# Designing a minibinder against GrpE

The surface this binder covers is a mostly helical stretch of GrpE, a molecular chaperone, here from Cyanophyceae. Leucines, isoleucines and a valine form a nonpolar strip along it, with acidic side chains nearby. The binder is a 66-residue protein with three helices.

Target sequence: MINYQISSEEREQLKQVISTLLKTEYTLRQNLREQEKEHQASNEQLYLETLEIFDALETLRFVLAENPEIKESGLQRLPKSLASIEKKLLGMLEKRGVKSIIFTESQPNFEFCRVVDREIKDDIEEQTITKVVRQGFELDNQVLRPIEVITSKKSSSN

Starting binder: GEDDDDEDEFEDIIEEVKKLLKKLSGSEEFAELMQELFFDFGLTLKDLEILARVLKKAVEKAKKKS

This is the structural model for those sequences.
Amino acid sequence: MINYQISSEEREQLKQVISTLLKTEYTLRQNLREQEKEHQASNEQLYLETLEIFDALETLRFVLAENPEIKESGLQRLPKSLASIEKKLLGMLEKRGVKSIIFTESQPNFEFCRVVDREIKDDIEEQTITKVVRQGFELDNQVLRPIEVITSKKSSSN
Amino acid sequence: GEDDDDEDEFEDIIEEVKKLLKKLSGSEEFAELMQELFFDFGLTLKDLEILARVLKKAVEKAKKKS
């Protein structure tokens, strides 16, 4: 038989200490969660702004690559230099968990894609992806921004 | 002899390239960074004229798509 002898005053003091510790733990835990959310939002904004620079580099590279006059000029190495910068930028983002969305299907999946425009292409199936306007990216396996695409549509009679 | 006209033409064209890059990218900061890069790239006046022509075509193509 075990006999416990704790005064009423001692029991009340213990309850008050425990209550204070539980409140403190709860408050600290809530503050930590809020701080983590703020840091996550700030990081996502930084990644999105960085990706705008990547988009501009990629656009310039494609514009130069589409023009054969560039190959006969002092600009001939510029597309390769831009590609190298793009690759380094993506490598830095990948270390932070930001990865390009790999999408190989011919029609958009709206989980990963956003259709921003349509163009007339009578020689292929309607709603076929014809151009990637902006690459999509995931952060830790969640979509950070979708792939922006142009899809086909049929003309009226021409 | 070397002429002052080349310096004036160079500055005019590089400013045109900056404006076209801003229209193409939507970013003045990107346009400024690329202008500085092209300066270090050692481009001749002829190269800049080609670049401006190519960029102008791209900007016009983007406008007609809308």

All structures and binding effects described here are computed, and none is measured.

At the start, binder L21, L24, F30 and M34 cover the target from A56 to L60, while binder F38, L43 and L51 rest on target L75 and L78. The binder's third helix also reaches target V63 through I70, and binder D47 hydrogen-bonds to the backbone of target G74. Each trial makes one or more substitutions in the incumbent, the best binder so far, and is judged against it.

## Trial 1: R53K

Modeling suggests that with R53K the binder retains its affinity for the target. The arginine, in helix 3, forms a salt bridge with target E69, which the shorter lysine only grazes. That bridge therefore seems to contribute little here. The starting design remains the incumbent.

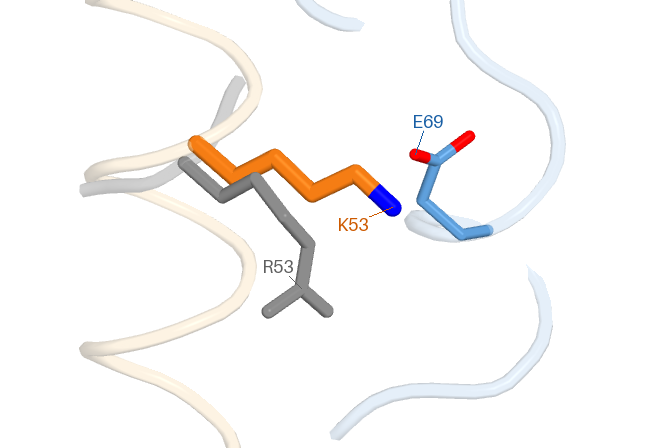
R53K beside target E69, with the old side chain in gray, the new one in orange and target residues in blue. Throughout, dashed lines are the polar contacts of just the one model drawn; only those that persist from model to model count as bonds in the text.

## Trial 2: L43Q + I50L

With L43Q + I50L, binding is expected to decrease sharply. In the incumbent, loop residue L43 lies against target L75, and I50 in helix 3 against target E69. The variant has no reliable modeled pose. Putting a polar amide against a leucine is a plausible cause, but the two substitutions cannot be separated here. Neither is kept.

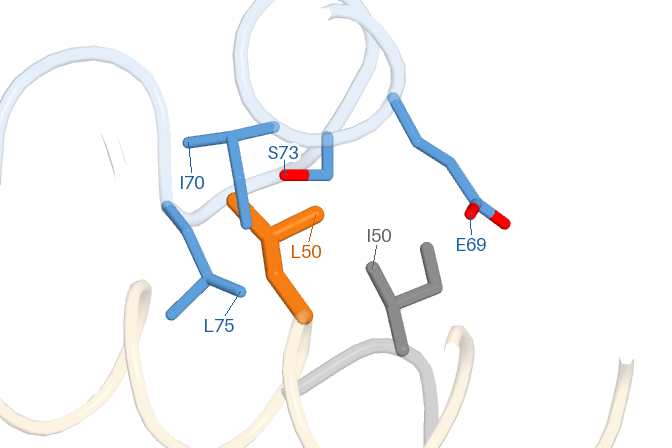
I50L near target E69, I70, S73 and L75, with the variant laid onto the earlier design's pose.

## Trial 3: V54F + A62R

The predicted interaction benefits from V54F + A62R. Both sit in helix 3. The phenylalanine keeps the valine's contacts with target V63, N67 and I70 and also reaches L64. Where the alanine made no steady contact, the arginine forms salt bridges with target E52 and D55 and lies against T59.

Elsewhere, binder L24 moves from target T59 to A56, and binder L21 leaves target L60. Fuller nonpolar packing and complementary charge could each explain the gain. This variant becomes the incumbent.

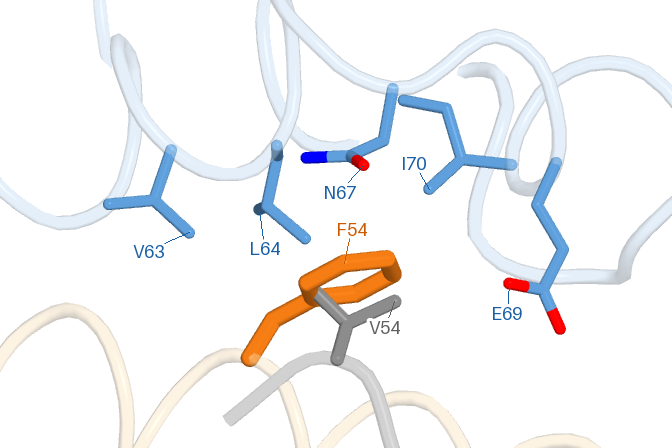
V54F among target V63, L64, N67, E69 and I70.

## Trial 4: F41M

Should the binder carry F41M, its affinity is predicted to rise. The phenylalanine, in helix 2, touches target R77 and L78, whereas the methionine touches only L78. A flexible chain may fit against that leucine more comfortably than a rigid ring, though the contacts alone do not explain the gain. F41M joins the incumbent.

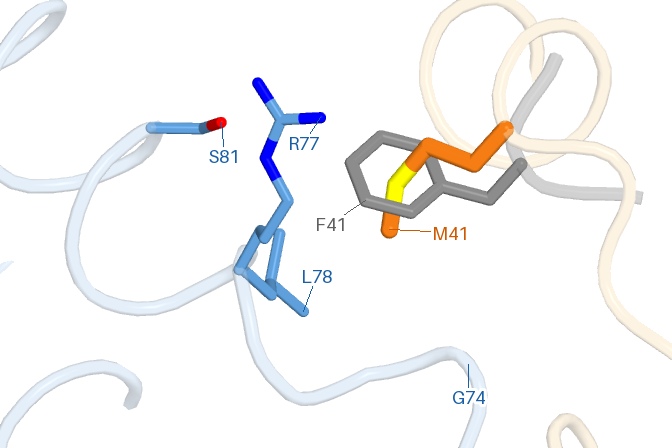
F41M near target G74, R77, L78 and S81.

## Trial 5: F30I + R62L + K65L

Modeling suggests that F30I + R62L + K65L costs the binder affinity. At position 30 in helix 2, isoleucine keeps the contact with target I53 but no longer reaches L57. Leucine at 62 rests on target D55 and A56, giving up the arginine's salt bridges and its hydrogen bond to the backbone of target E52. Position 65 touches target V133 either way. Lost reach and lost charge pairing are both plausible causes, and the incumbent stands.

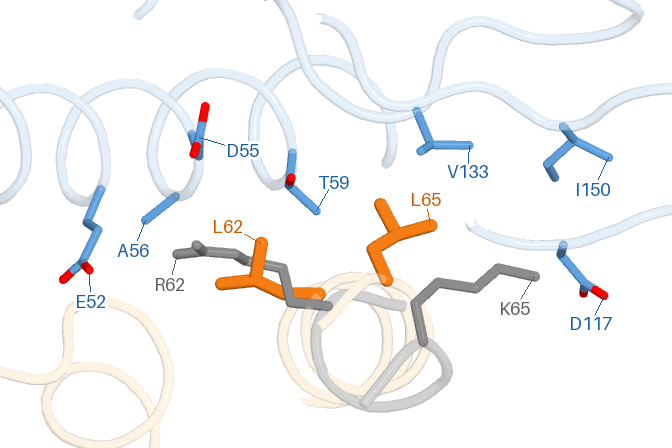
R62L and K65L, with target E52, D55, A56, T59 and V133 among the residues drawn.

## Trial 6: L24I + L51M + R62K

For L24I + L51M + R62K, binding is expected to fall far below the incumbent's. Position 24, in helix 1, trades target A56 for T59, and methionine at 51 adds target L64 to its contact with L75. Lysine at 62 holds no steady contact, and binder I50, L55 and K57 also lose contacts.

Positive charge alone may be insufficient at 62, since lysine lacks arginine's broad hydrogen-bonding group, but the other substitutions could share the blame. The variant is dropped.

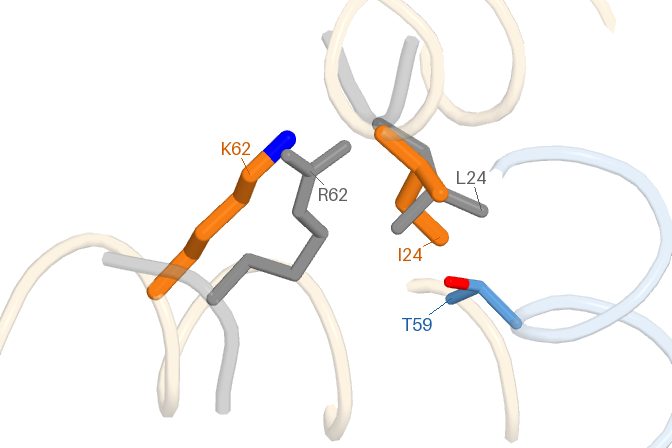
R62K and L24I with target T59, the old binder laid onto the new pose.

## Trial 7: L33M

The predicted interaction is essentially unaffected by L33M. Neither side chain at this helix 2 position makes steady contact with the target, so a conservative exchange has little to alter. The incumbent keeps its leucine.

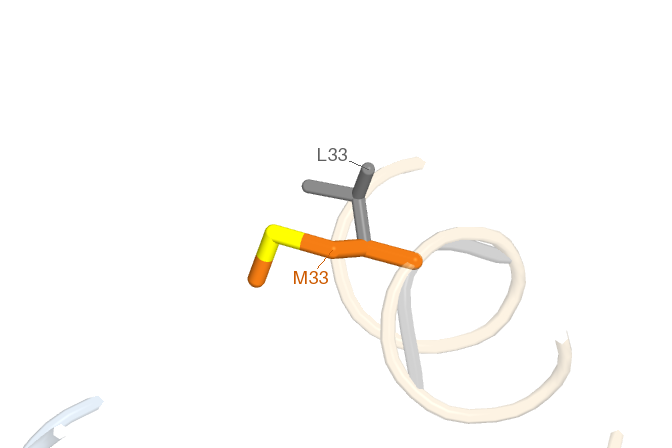
L33M, with no target residue close enough to be drawn.

## Trial 8: M41K + L55W + R62W

Should the binder carry M41K + L55W + R62W, its predicted affinity drops steeply. No trustworthy pose emerges. The substitutions put a charge where M41 meets target L78, a bulky ring where L55 meets target L60, and an uncharged ring where R62 pairs with target E52 and D55. Any of these could be disruptive, and none is carried forward.

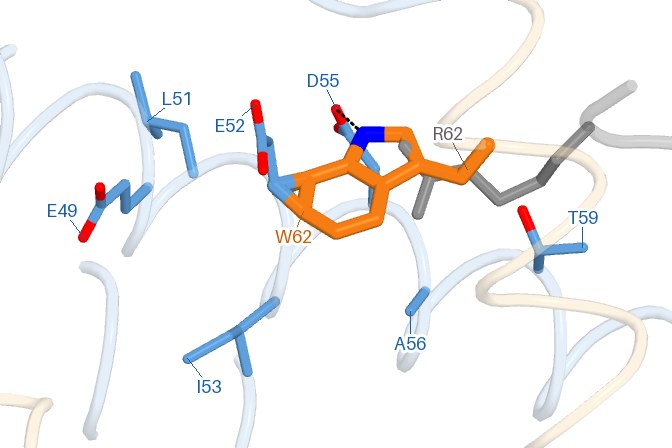
R62W near target E52, I53, D55, A56 and T59.

## Trial 9: F30L + R53F + K65L

Modeling points to a large loss of affinity with F30L + R53F + K65L. Like isoleucine, leucine at 30 touches target I53 but misses L57. Phenylalanine at 53 gives up the salt bridge to target E69 and finds no steady partner, while position 65 stays on target V133. Binder I50 also loses target E69, and binder R62 its bridge to target D55.

The incumbent stands. Trial 5 also combines a smaller residue at 30 with K65L, so both changes remain suspects.

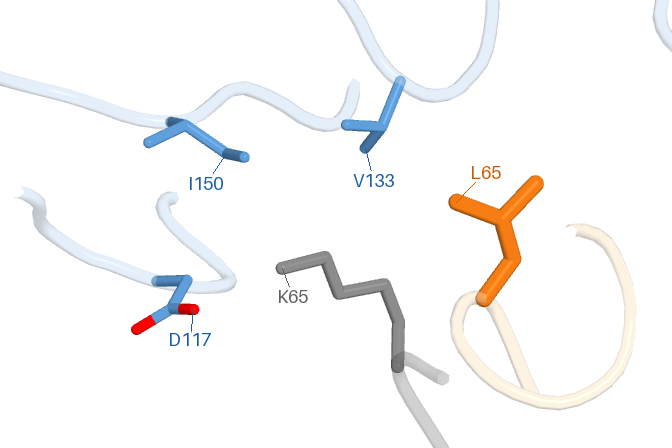
K65L near target D117, V133 and I150.

## Trial 10: L43M + I50V + F54H

With L43M + I50V + F54H, binding is expected to weaken greatly, and the variant cannot be placed with confidence. In the incumbent, L43 covers target G74 and L75, I50 covers target E69 and L75, and F54 sits among target V63, L64 and I70. Histidine's polar ring may suit that nonpolar site poorly, though the other changes could also disturb packing around target L75. All are discarded.

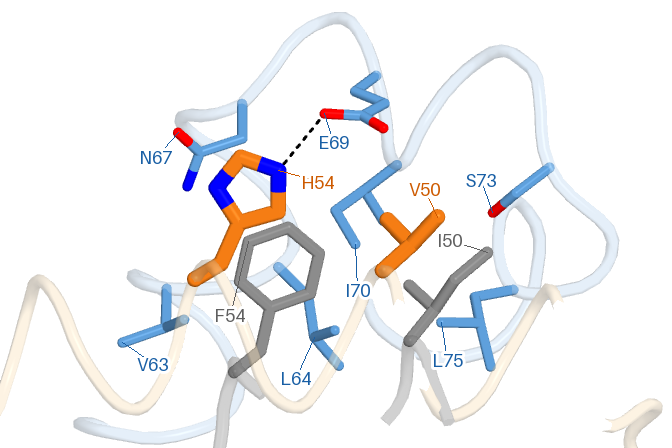
F54H and I50V near target V63, L64, N67, E69, I70 and L75.

## Trial 11: F54G

The predicted interaction suffers badly from F54G. Glycine only brushes target V63 and loses L64, N67 and I70. The pose shifts, and binder M41 comes away from target L78.

This lone substitution shows that position 54 matters in the model. Removing the ring probably empties an anchoring site, and glycine may also destabilize helix 3. F54 stays.

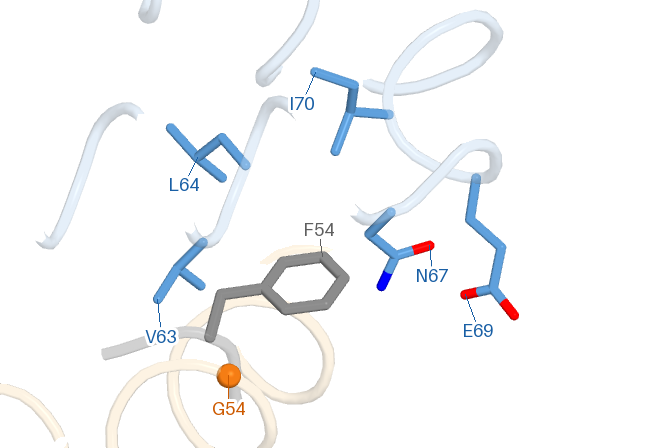
F54G among target V63, L64, N67, E69 and I70.

## Trial 12: I50V + F54V

Should the binder carry I50V + F54V, its affinity is predicted to fall. Valine at 50 keeps target E69 but loses L75, and valine at 54 keeps target V63, N67 and I70 but loses L64. Again the pose shifts and binder M41 leaves target L78.

The loss is milder than with glycine, consistent with valine partly filling the site, although I50V clouds the comparison. The incumbent is unchanged.

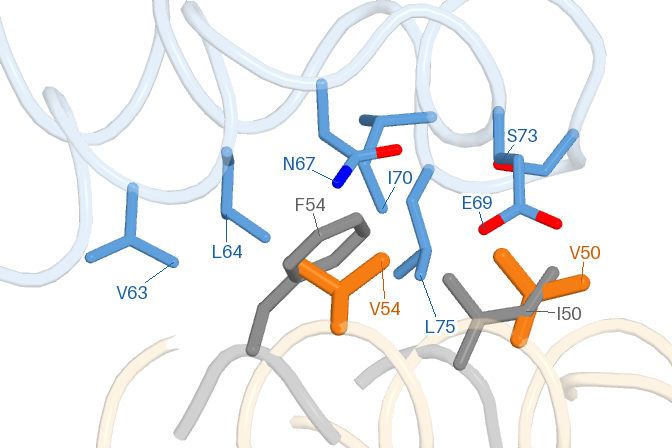
F54V and I50V near target V63, L64, N67, E69, I70 and L75.

## Trial 13: L24I + L51I + F54H

Modeling suggests that L24I + L51I + F54H sharply lowers affinity. No dependable pose is found. Isoleucine, branched close to the backbone, may fit less well where binder L24 meets target A56 and binder L51 meets target L75. Both variants with H54 lack a reliable pose, which hints that a ring there must also be nonpolar, though histidine is never tried alone. The variant is set aside.

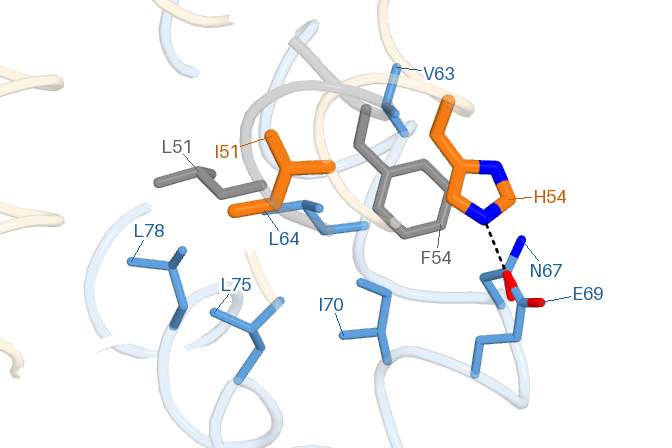
F54H and L51I near target V63, L64, I70, L75 and L78.

## Trial 14: E29G + I50L + K65N

With E29G + I50L + K65N, binding is expected to increase. Position 29, in helix 2, has no steady target contact before or after. Leucine at 50 keeps target E69 and L75, asparagine at 65 keeps target V133, and binder K61 gains a contact with target T59. These small differences do not explain the improvement or single out its source.

All three substitutions enter the incumbent. Since I50L is tolerated here, L43Q becomes the likelier cause of the loss in trial 2.

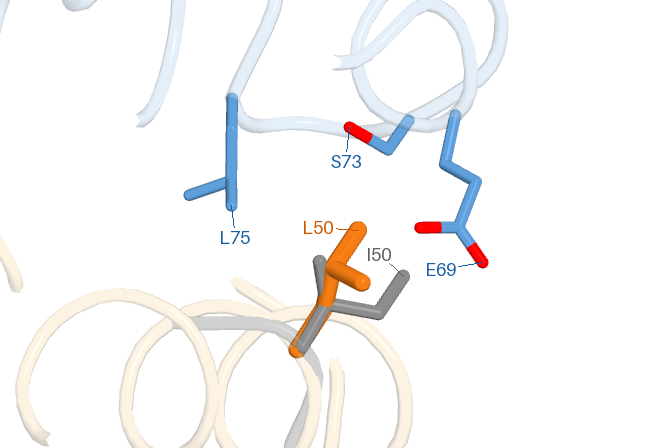
I50L beside target E69, S73 and L75.

## Trial 15: G1S + R53K + K57Q

The predicted interaction is about the same with G1S + R53K + K57Q. Position 1 makes no steady target contact, and this time lysine at 53 preserves the salt bridge to target E69. Glutamine at 57 lies against target V63 as the lysine does, suggesting that this contact needs no charge. The incumbent is retained.

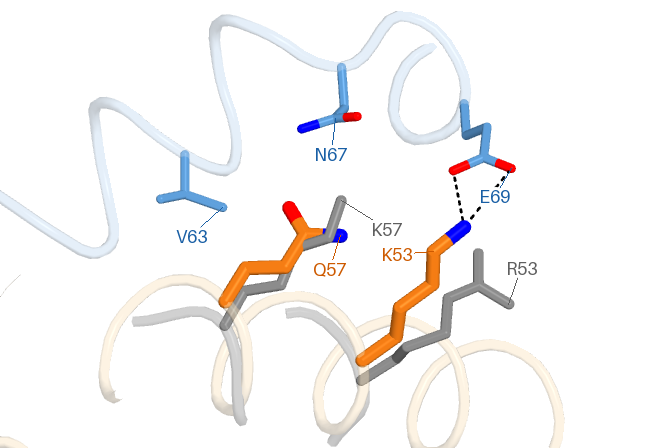
K57Q and R53K near target V63, N67 and E69.

## Trial 16: F30M + L55F

Should the binder carry F30M + L55F, its affinity is expected to plunge. The model finds no convincing pose. Methionine replaces the ring that spans target I53 and L57, and phenylalanine may crowd the spot where binder L55 meets target L60. Both substitutions are nonpolar, so shape is the likelier problem. Neither is kept.

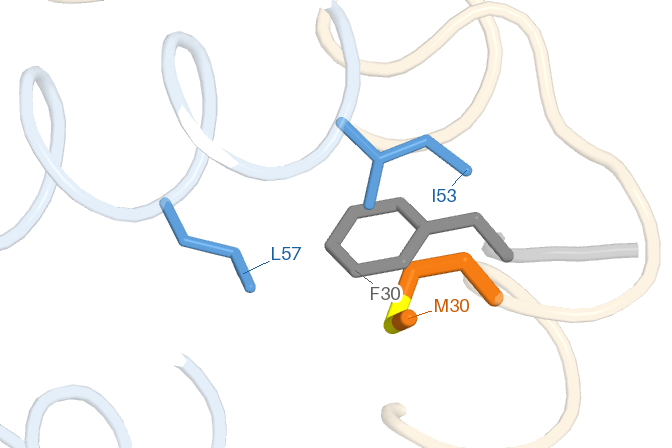
F30M beside target I53 and L57.

## Trial 17: S25N + E36K + K57Q

Modeling suggests that affinity holds steady with S25N + E36K + K57Q. The serine in helix 1 only skims target E52 and A56, whereas asparagine hydrogen-bonds to the E52 backbone and touches target I53. Position 36 has no steady contact, and 57 stays on target V63.

Meanwhile, binder R62 loses its own hydrogen bond to that backbone and its bridge to target D55. Gains and losses may cancel, and the incumbent stays.

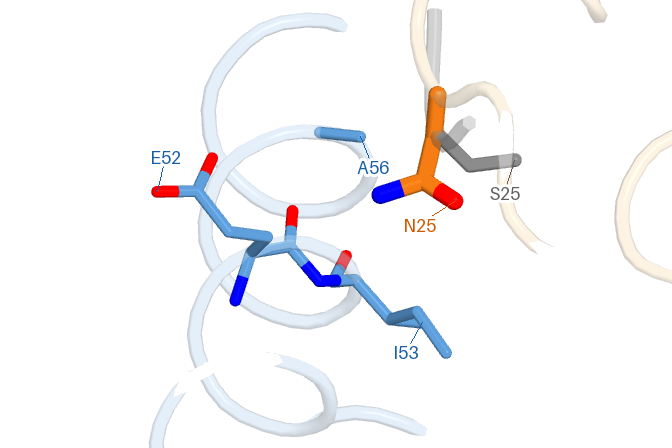
S25N near target E52, I53 and A56.

## The final design

The best design is the trial 14 variant, carrying E29G + F41M + I50L + V54F + A62R + K65N. It is predicted to bind far better than the start, with a confidently modeled interface.

Final binder: GEDDDDEDEFEDIIEEVKKLLKKLSGSEGFAELMQELFFDMGLTLKDLELLARFLKKAVEKRKKNS

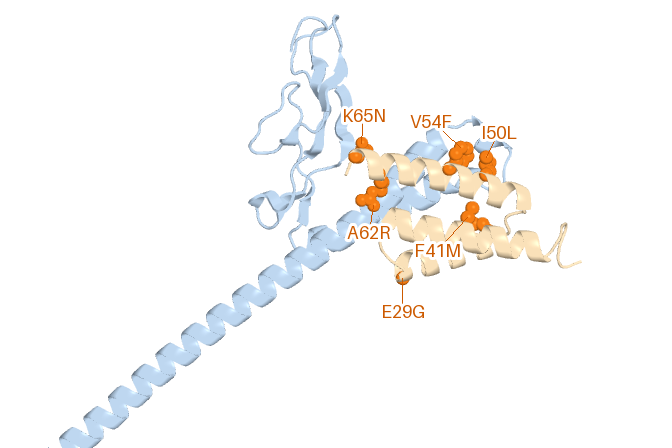
The final complex, with the target in pale blue, the binder in pale orange and the side chains that differ from the start as orange spheres.

## What this target wants

The predictions favor close nonpolar packing along the target's helices. The best-supported anchor is a phenylalanine at binder position 54, against target V63, L64, N67 and I70. Around target L75 and L78, they favor methionine over phenylalanine at binder 41, alongside leucines at 43, 50 and 51. Binder F30 spans target I53 and L57, and binder L55 fits against target L60. Every variant replacing either is predicted to bind worse, though each carries other changes too.

Among the polar contacts, the predictions favor arginine at binder 62, facing target E52 and D55, again on evidence from combined substitutions. Binder D47 retains its hydrogen bond to the backbone of target G74. Position 53 accepts arginine or lysine near target E69, and 57 accepts lysine or glutamine.

The clearest thing to avoid is stripping away the side chain at 54. More tentatively, the predictions disfavor polar or charged residues at 41, 43 and 54, aromatic bulk at 55, and the loss of the ring at 30 or the arginine at 62.